Target, a thioredoxin family protein from a Spirochaetales bacterium: MSNRISQDRLAKALHDALTWSEFVDRMQVNKDRIEENFRAHQLTASDRAVLSRLPCRLTVLALVHDWCGDVAANLPILARFEEAGYIKLAILEKNPHNTDLGLLYPHRSGEVHIPIYIAYDDQLQEQGHFIERSARLDALMASWTEEFWQKNSQLTRAAEFSQLEESTKTQLLLWLNNRRNEVRDQERSDMAAWLSEGSFKK

Starting design, a 73-residue minibinder: SQAKVDRLKAEFLKAFKKKKNVEAMELFERLMYKLDLMTEELYAKMYKLYRKLMERMADSGDGDGYFRFRRRR

Predicted structure:
Amino acid sequence: MSNRISQDRLAKALHDALTWSEFVDRMQVNKDRIEENFRAHQLTASDRAVLSRLPCRLTVLALVHDWCGDVAANLPILARFEEAGYIKLAILEKNPHNTDLGLLYPHRSGEVHIPIYIAYDDQLQEQGHFIERSARLDALMASWTEEFWQKNSQLTRAAEFSQLEESTKTQLLLWLNNRRNEVRDQERSDMAAWLSEGSFKK
Amino acid sequence: SQAKVDRLKAEFLKAFKKKKNVEAMELFERLMYKLDLMTEELYAKMYKLYRKLMERMADSGDGDGYFRFRRRR
């Protein structure tokens, strides 16, 4: 099983990568949001039990950008895993010069969606990847969207998000963000499980 | 395709000028799906407008809390 990113390309990516604090310092949007999420995430004994099963300190290459709300929500989780010593986080800000990397990890839609997290062992062999959100969180967001419409029957619903009135779009996005914040512990637990399963591939 | 990028760019600029802020935000995200087809110059221009968009949304109170992304004291 070979890596999708060649060793030479990976070495360049890791050389160019930012630390967590460098990335946060560079952020122009979502900075308050990512810092709030970092403060809100604290590793539990259960998180540490799962992460302690890792056979080595993983390197996680993160393809991200500050404009992405999913990055603001889940990159701080990986930052806490790094702070606790379980991973080394290497952050690449997506730009036109590194689009080759994302193209190797397309979302099921066929488009390149971020964040993309790629886990490597201590010999830089690819163990797994994570794109955007977990399947559990996707299902929850669909459920929360339906709940929003049930609770706001006075608002005009449309088949597509783009067809909604601006005020309705704003209310829906705020609702989804608030509901996601209520499940931070589950989102973190799912990410810890992802890392653990990737490292224990048979 | 390049034609899709050109169309998304035009739609983003139109939404931005009309102050359809959430629509413009969504169109920017769709543009970023096509980042591999954008020049550095186009990317820099669109990102600059996106920063202005986020500043506008934070100042206007639209979606309070969700759009307070800028560093401010």
């Amino acid at each position: 099983m070979s890596n999708r990113i060649s060793q030479d390309r990976l070495a360049k990516a890791l050389h160019d990568a930012l630390t967590w604090s460098e990335f946060v310092d560079r952020m122009q949007v979502n900075k308050d949001r990512i810092e709030e999420n970092f403060r809100a995430h604290q590793l539990t004994a259960s998180d540490r039990a799962v992460l302690s099963r890792l056979p080595c300190r993983l390197t996680v290459l993160a393809l991200v950008h500050d404009w992405c709300g999913d990055v603001a929500a889940n990159l701080p989780i990986l930052a806490r895993f790094e702070e606790a010593g379980y991973i080394k986080l290497a952050i690449l800000e997506k730009n036109p010069h590194n689009t080759d990397l994302g193209l190797l990890y397309p979302h099921r839609s066929g488009e390149v969606h971020i964040p993309i997290y790629i886990a490597y062992d201590d010999q830089l062999q690819e163990q797994g990847h994570f794109i955007e959100r977990s399947a559990r969180l996707d299902a929850l967001m669909a459920s929360w969207t339906e709940e929003f419409w049930q609770k706001n029957s006075q608002l005009t619903r449309a088949a597509e998000f783009s067809q909604l009135e601006e005020s309705t779009k704003t209310q829906l996005l705020l609702w989804l963000n608030n509901r996601r914040n209520e499940v931070r512990d589950q989102e973190r637990s799912d990410m810890a499980a992802w890392l653990s399963e990737g490292s224990f591939k048979k | 395709s390049q034609a899709k990028v050109d169309r998304l760019k035009a739609e983003f600029l139109k939404a931005f000028k009309k102050k359809k802020n959430v629509e413009a935000m969504e169109l920017f995200e769709r543009l970023m799906y096509k980042l591999d087809l954008m020049t550095e110059e186009l990317y820099a221009k669109m990102y600059k407008l996106y920063r202005k968009l986020m500043e506008r949304m934070a100042d206007s109170g639209d979606g309070d809390g969700y759009f307070r992304f800028r560093r401010r004291r």

The site centred on the target's W67, a loop residue met by the binder's helices 2 and 3. Helix 2 also reached the target's F161, E166 and K169 at one end, and E111, H113 and the K94–L103 stretch at the other. Helix 3 lay along target residues Q28, V29, H65, D66, P96 and H97. All structures and outcomes here were computed by a prediction model, and real binding may differ.

## Variant 1: Y43L/R51T

In binder helix 3, Y43 hydrogen-bonded to the target's H65 and rested on P96, while R51 hydrogen-bonded to the target's Q28. With Y43L/R51T, the predicted association deteriorated sharply from the start. No reliable pose emerged. Losing either hydrogen bond could have contributed.

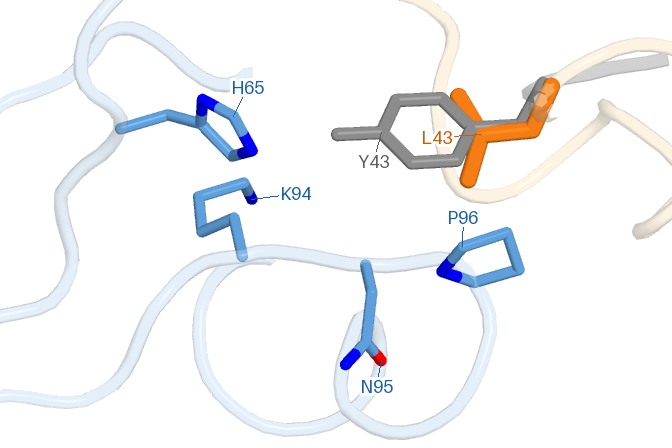
Y43L laid onto the earlier pose near H65 and P96, with the old side chain gray, the new one orange and target residues blue. Dashes in these pictures mark polar contacts in a single prediction; the text counts only contacts that most of the models share.

## Variant 2: F28N

The binder's F28, in helix 2, lay against the target's W67. The F28N interface was predicted to bind far worse. The binder could not be placed with confidence, probably because a small polar amide cannot cover an indole as a phenyl ring does.

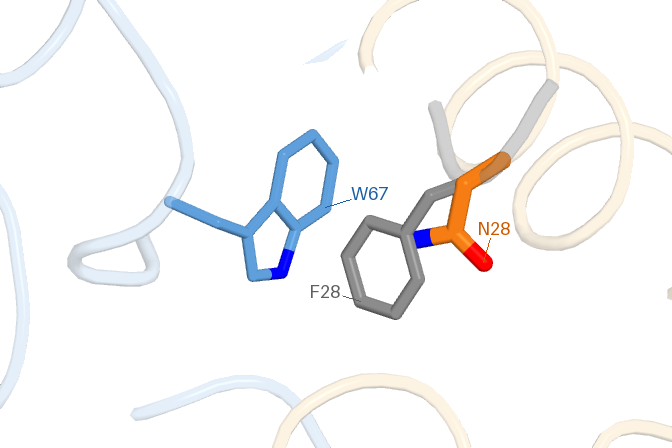
F28N laid onto the earlier pose beside target W67.

## Variant 3: E23T

E23T removed a helix 2 carboxylate close to the target's acidic E166, at a position also joined to E166 by a backbone hydrogen bond. The computed outcome was a steep decline in binding, with no dependable pose. The glutamate apparently contributed more than its charge repulsion cost.

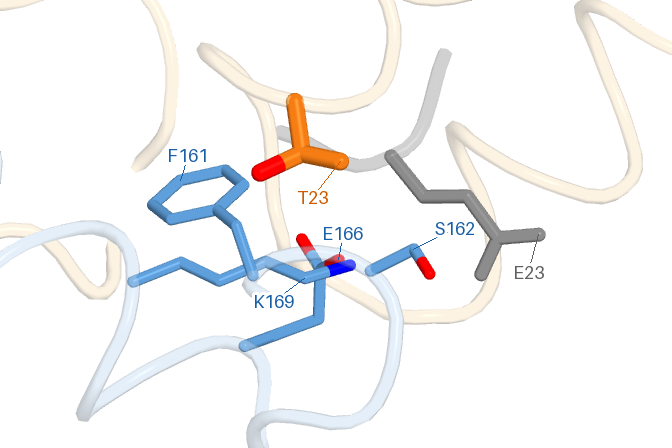
E23T on the earlier pose, near target E166 and K169.

## Variant 4: Y43T/F67G

Y43T/F67G replaced the binder tyrosine that met the target's H65 and P96, along with a tail residue lacking steady contact. The modelled complex seemed much more loosely bound, and its arrangement was uncertain. A second loss involving Y43 suggested that it mattered, though neither variant isolated it.

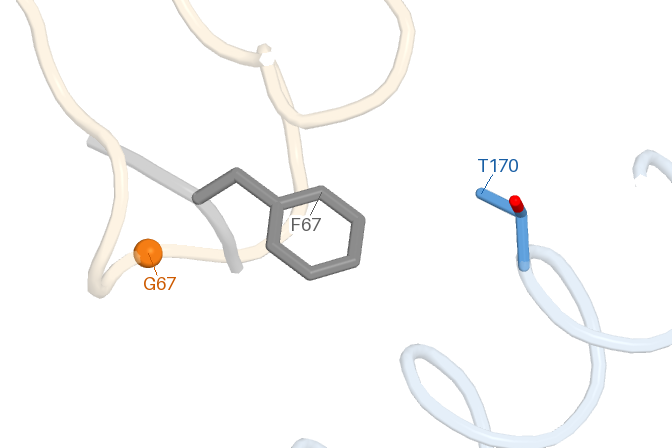
F67G on the earlier pose, with target T170.

## Variant 5: L35A

The binder's L35, in helix 2, nestled against target K94, N95, P96 and T99. With L35A, the binder was expected to bind less avidly than the best design so far. Alanine only grazed K94, P96 and T99. Y43 gained a hydrogen bond to the target's K94 backbone, apparently too little to offset the lost nonpolar packing.

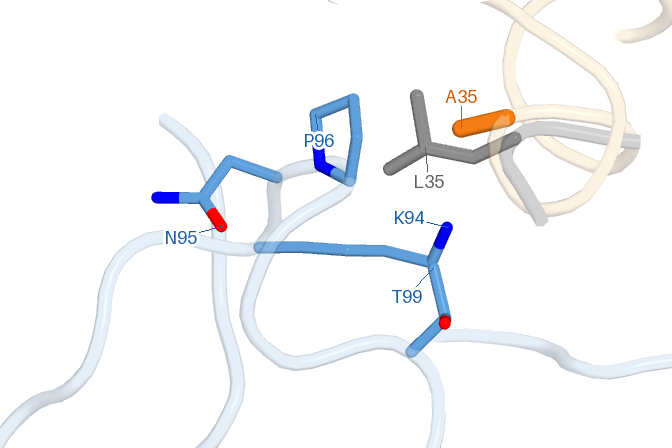
L35A among target K94, N95, P96 and T99.

## Variant 6: Y33L/R71Y

The binder's Y33, in helix 2, leaned on target E111 and H113, while R71 in the tail had no steady partner. With Y33L/R71Y, the predicted association weakened greatly. No trustworthy pose remained. Leucine may have suited those polar neighbours poorly, but the tail mutation could also have been responsible.

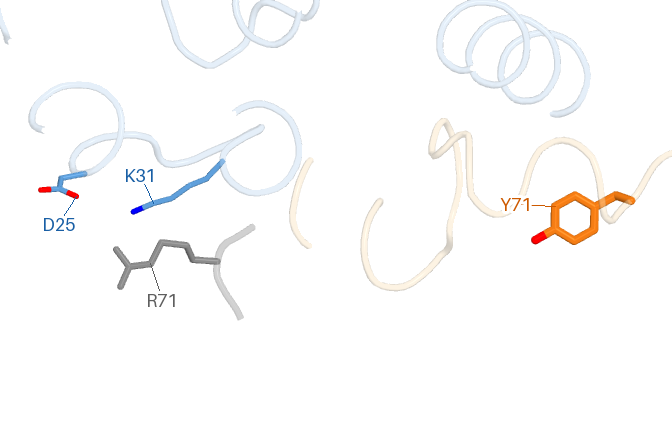
R71Y on the earlier pose, with target D25 and K31.

## Variant 7: L35Y/D36N

The binder's L35 sat against the target's K94–P96 loop and T99, and its neighbour D36 touched target T99 and L103. For L35Y/D36N, the interface was computed to bind far worse. The pose was unresolved, leaving crowding by tyrosine and loss of the negative charge both plausible.

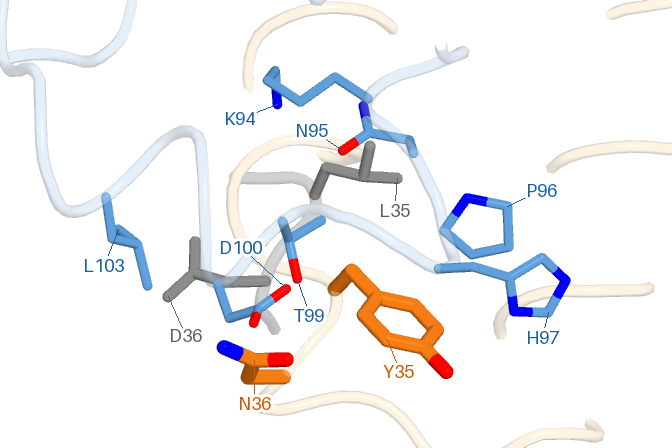
L35Y/D36N near target K94, P96, T99 and L103.

## Variant 8: F69Y/R71A

F69Y/R71A altered the binder's tail, where F69 brushed the target's D32 and R71 made no lasting contact. The predicted outcome was a large decline in binding. No reliable pose was found, and such sparse contacts did not explain why.

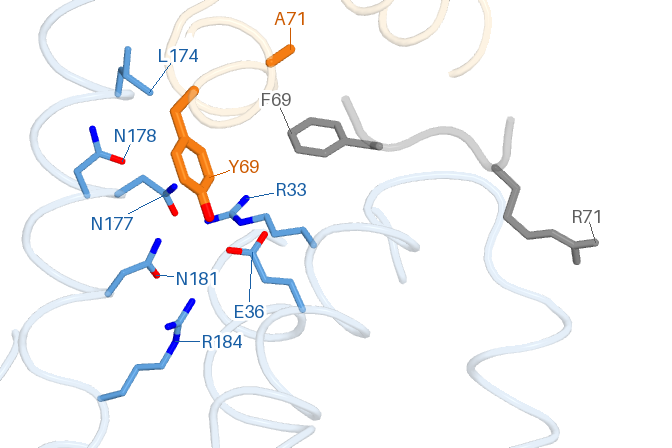
F69Y/R71A on the earlier pose, with target R33, L174 and N177.

## Variant 9: E29T

The binder's E29, in helix 2, lay against the target's W67. With E29T, the modelled complex seemed more tightly bound, and the mutation was carried forward. Threonine made no steady target contact, so the benefit may have come from removing a carboxylate from beside the indole and the acidic D66.

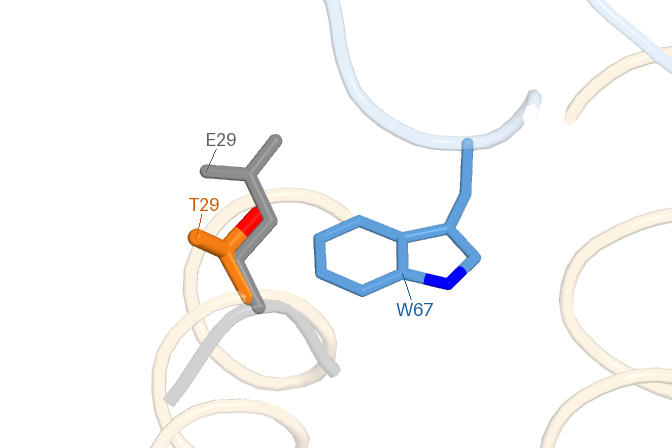
E29T beside target W67.

## Variant 10: E40D/Y66L

In the E29T design, E40 in helix 3 hydrogen-bonded to the target's H97, and Y66 in helix 4 touched the target's R33. With E40D/Y66L, the binder was expected to bind about as avidly as the best design so far, and the pair was not kept. Aspartate preserved the H97 bond and leucine met target L173 and N177, while the binder's R70 approached the like-charged R33. Any gains and costs seemed to cancel.

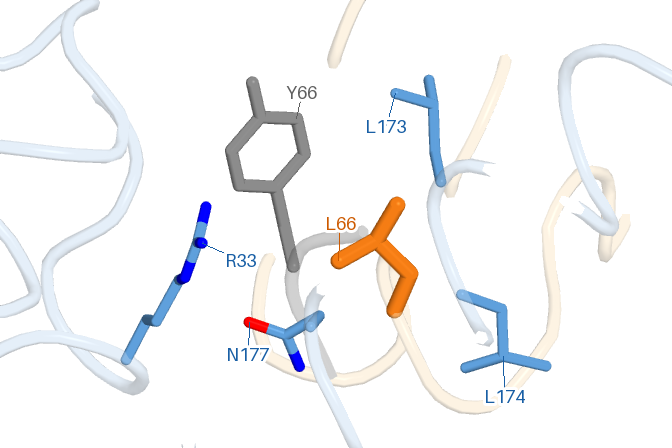
Y66L with target R33, L173 and N177, the old binder laid onto the new pose.

## Variant 11: F28N/Y33L

Two helix 2 rings were replaced: F28, against the target's W67, and Y33, against its E111 and H113. With F28N/Y33L, the predicted association deteriorated severely, leaving no credible pose. F28N had done as much alone, so this said little about position 33.

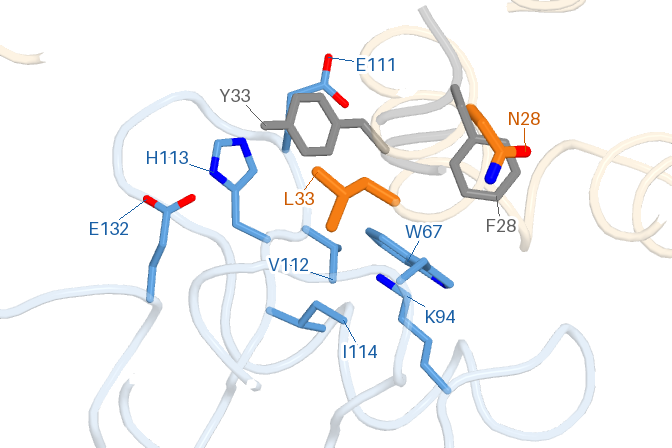
F28N/Y33L on the earlier pose, near target W67, E111 and H113.

## Variant 12: Y47R/F67S

The binder's Y47, in helix 3, contacted target H65, D66 and W67 and hydrogen-bonded to D66, while its F67 now touched the target's R33. The Y47R/F67S interface was predicted to bind far worse. Arginine formed salt bridges with target D66 and E93 and a hydrogen bond to Q28, and serine had no steady partner. The pose shifted, adding contacts at binder E26 and T29 but separating Y33 and K34 from target E111. The new charge pairs apparently could not replace the original fit.

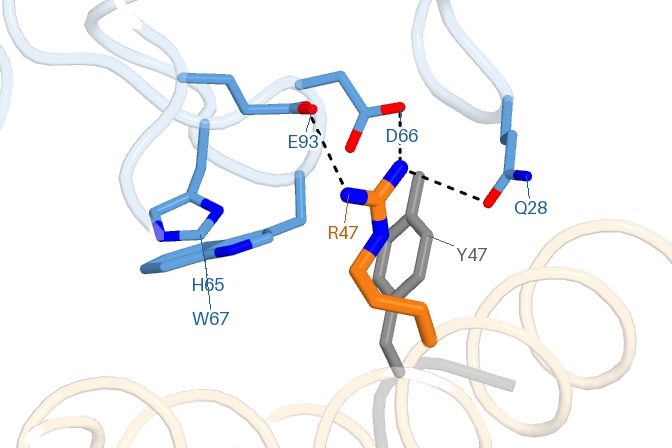
Y47R among target Q28, D66, W67 and E93.

## Variant 13: F28W/E40Q

F28W/E40Q enlarged the binder ring beside the target's W67 and neutralised the partner of its H97. The computed outcome was a steep fall in binding, with no settled pose. Either excess bulk or the missing charge might have caused it.

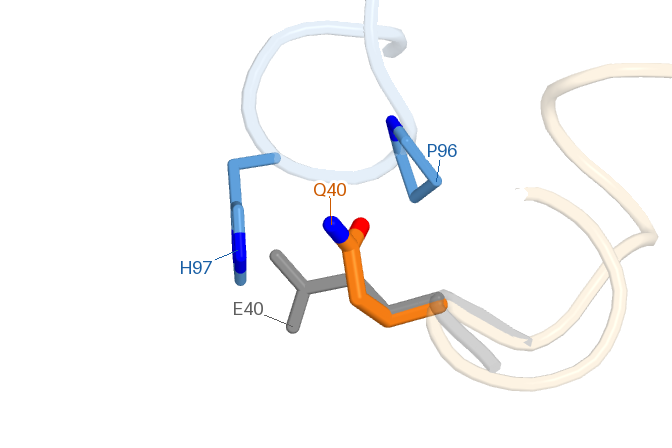
E40Q on the earlier pose, beside target P96 and H97.

## Variant 14: E23T/R70S

Besides its backbone bond to target E166, the binder's E23 now formed a salt bridge with K169, while R70 in the tail grazed target L174. With E23T/R70S, the modelled complex seemed far more loosely bound. Its geometry was uncertain, but losing the attraction to K169 would fit both E23T results.

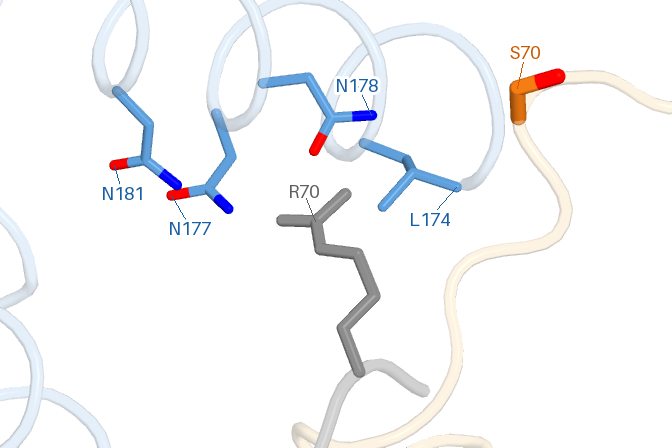
R70S on the earlier pose, near target L174 and N177.

## Variant 15: E40G/M54L

In helix 3, the binder's E40 hydrogen-bonded to target H97 and its M54 rested on target V29. With E40G/M54L, the binder was expected to bind much less avidly than the best design so far. It could not be reliably positioned. Glycine removes the side chain and tends to destabilise helices, making it the likelier, though unproven, cause.

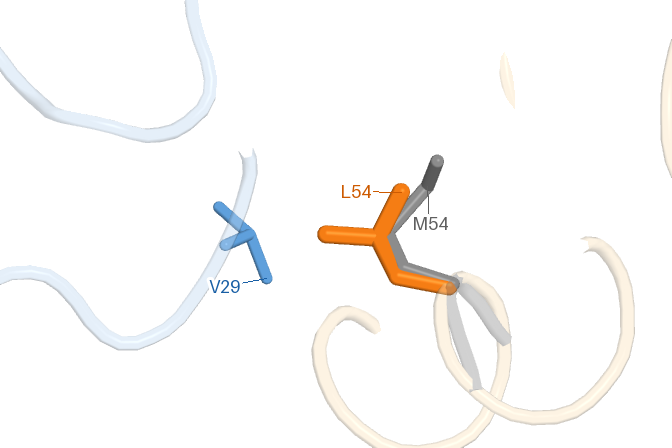
M54L on the earlier pose, beside target V29.

## Variant 16: T29H/R51V

The binder's T29 had no steady contact, and its R51 lay against the target's Q28. With T29H/R51V, the predicted association improved, and both mutations were kept. Histidine hydrogen-bonded to the target's W67 backbone, and valine touched V29 as well as Q28. The binder's Y43 also gained a hydrogen bond to W67, and its E26 met target S162. Both the new bonds and valine's nonpolar contact may have helped.

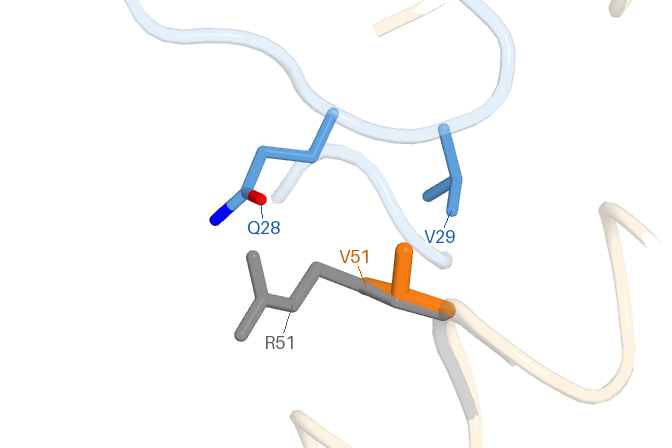
R51V beside target Q28 and V29.

## Variant 17: Y33E/Y66M

The binder's Y33 contacted target E111 and H113, and its Y66 now lay on target L173. For Y33E/Y66M, the interface was computed to bind better, and the pair was carried forward. Glutamate hydrogen-bonded to H113 despite the nearby charge of E111, and methionine stayed on L173. Binder H29 and D36 gained packing against W67 and L103 respectively, while Y43 lost its W67 bond. The H113 bond or methionine's flexible fit could explain the gain.

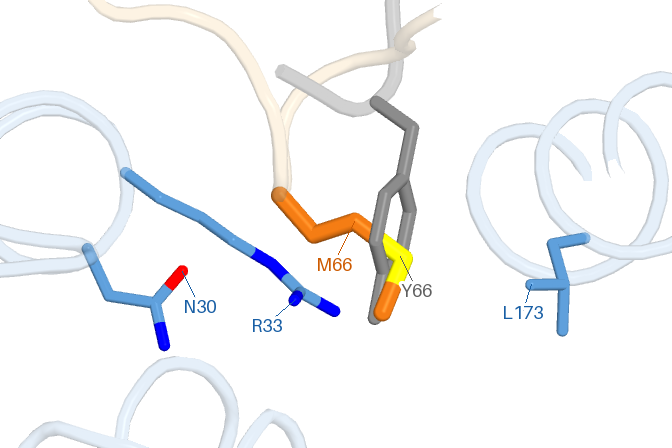
Y66M with target N30, R33 and L173, the old binder laid onto the new pose.

## Variant 18: M54V/D62Q

M54V/D62Q shortened the binder side chain on the target's V29 and neutralised a helix 4 residue that skimmed target T170. The predicted outcome was improved binding, and both were kept. Valine still met V29, and glutamine lightly touched target E166 and T170. The pose shifted: binder E33 formed a backbone-to-backbone hydrogen bond with V112, L35 reached H65, and D36 made a salt bridge with K94. Binder K20 and N21 let go of E166, and V22 left F161. The gain may have reflected this reseating, which could not be assigned to either mutation.

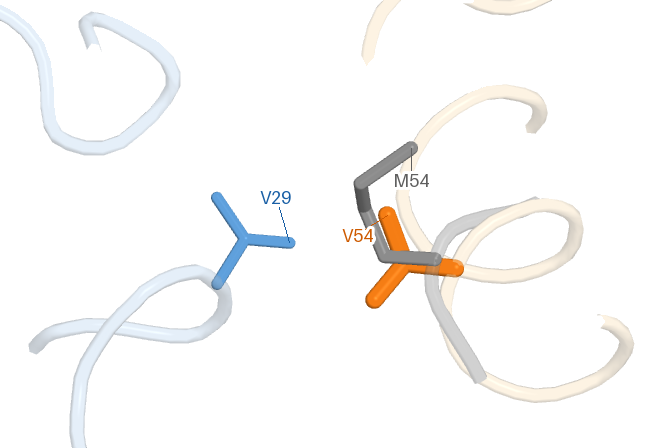
M54V beside target V29.

## The resulting design

The best design overall: SQAKVDRLKAEFLKAFKKKKNVEAMELFHRLMEKLDLMTEELYAKMYKLYVKLVERMADSGQGDGMFRFRRRR

It carried E29H/Y33E/R51V/M54V/D62Q/Y66M relative to the start and was predicted to bind far better, with a confidently modelled interface.

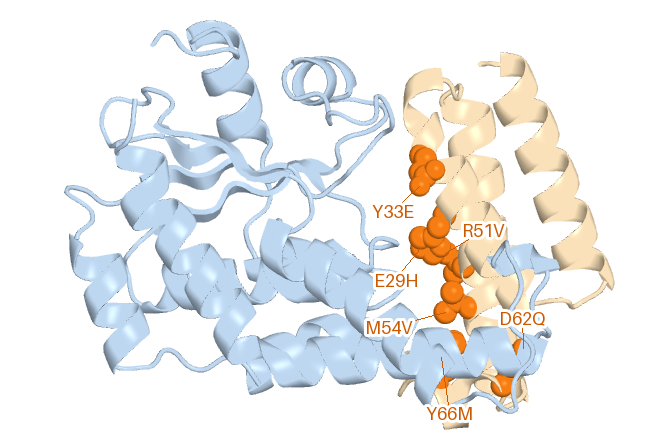
The final complex, with the target pale blue, the binder pale orange and side chains that differ from the start as orange spheres.

## What the predictions favored

The predictions favored surrounding the target's W67 with binder F28, M32, Y43, Y47 and Y50, together with threonine or histidine rather than glutamate at 29. The case for F28 rested on a single mutation. Y43 and Y47, whose hydroxyls suited the target's H65 and D66, were changed only in pairs, and M32 and Y50 went untested.

Along helix 2, single mutations supported glutamate at 23, near the target's K169, and leucine over alanine at 35. The final model also paired binder K34 with target E111 and D36 with K94. Paired mutations pointed more tentatively to acidic side chains at binder positions 33 and 40, and compact nonpolar ones at 51 and 54, facing the target's V29.

The predictions argued against shrinking F28 or L35, removing the charge at 23 or 40, or giving up the tyrosines at 43 and 47, even for new salt bridges. The binder's tail also called for caution: despite its sparse contacts, every variant that altered positions 67 to 71 was predicted to bind far worse, although most also carried an interface mutation.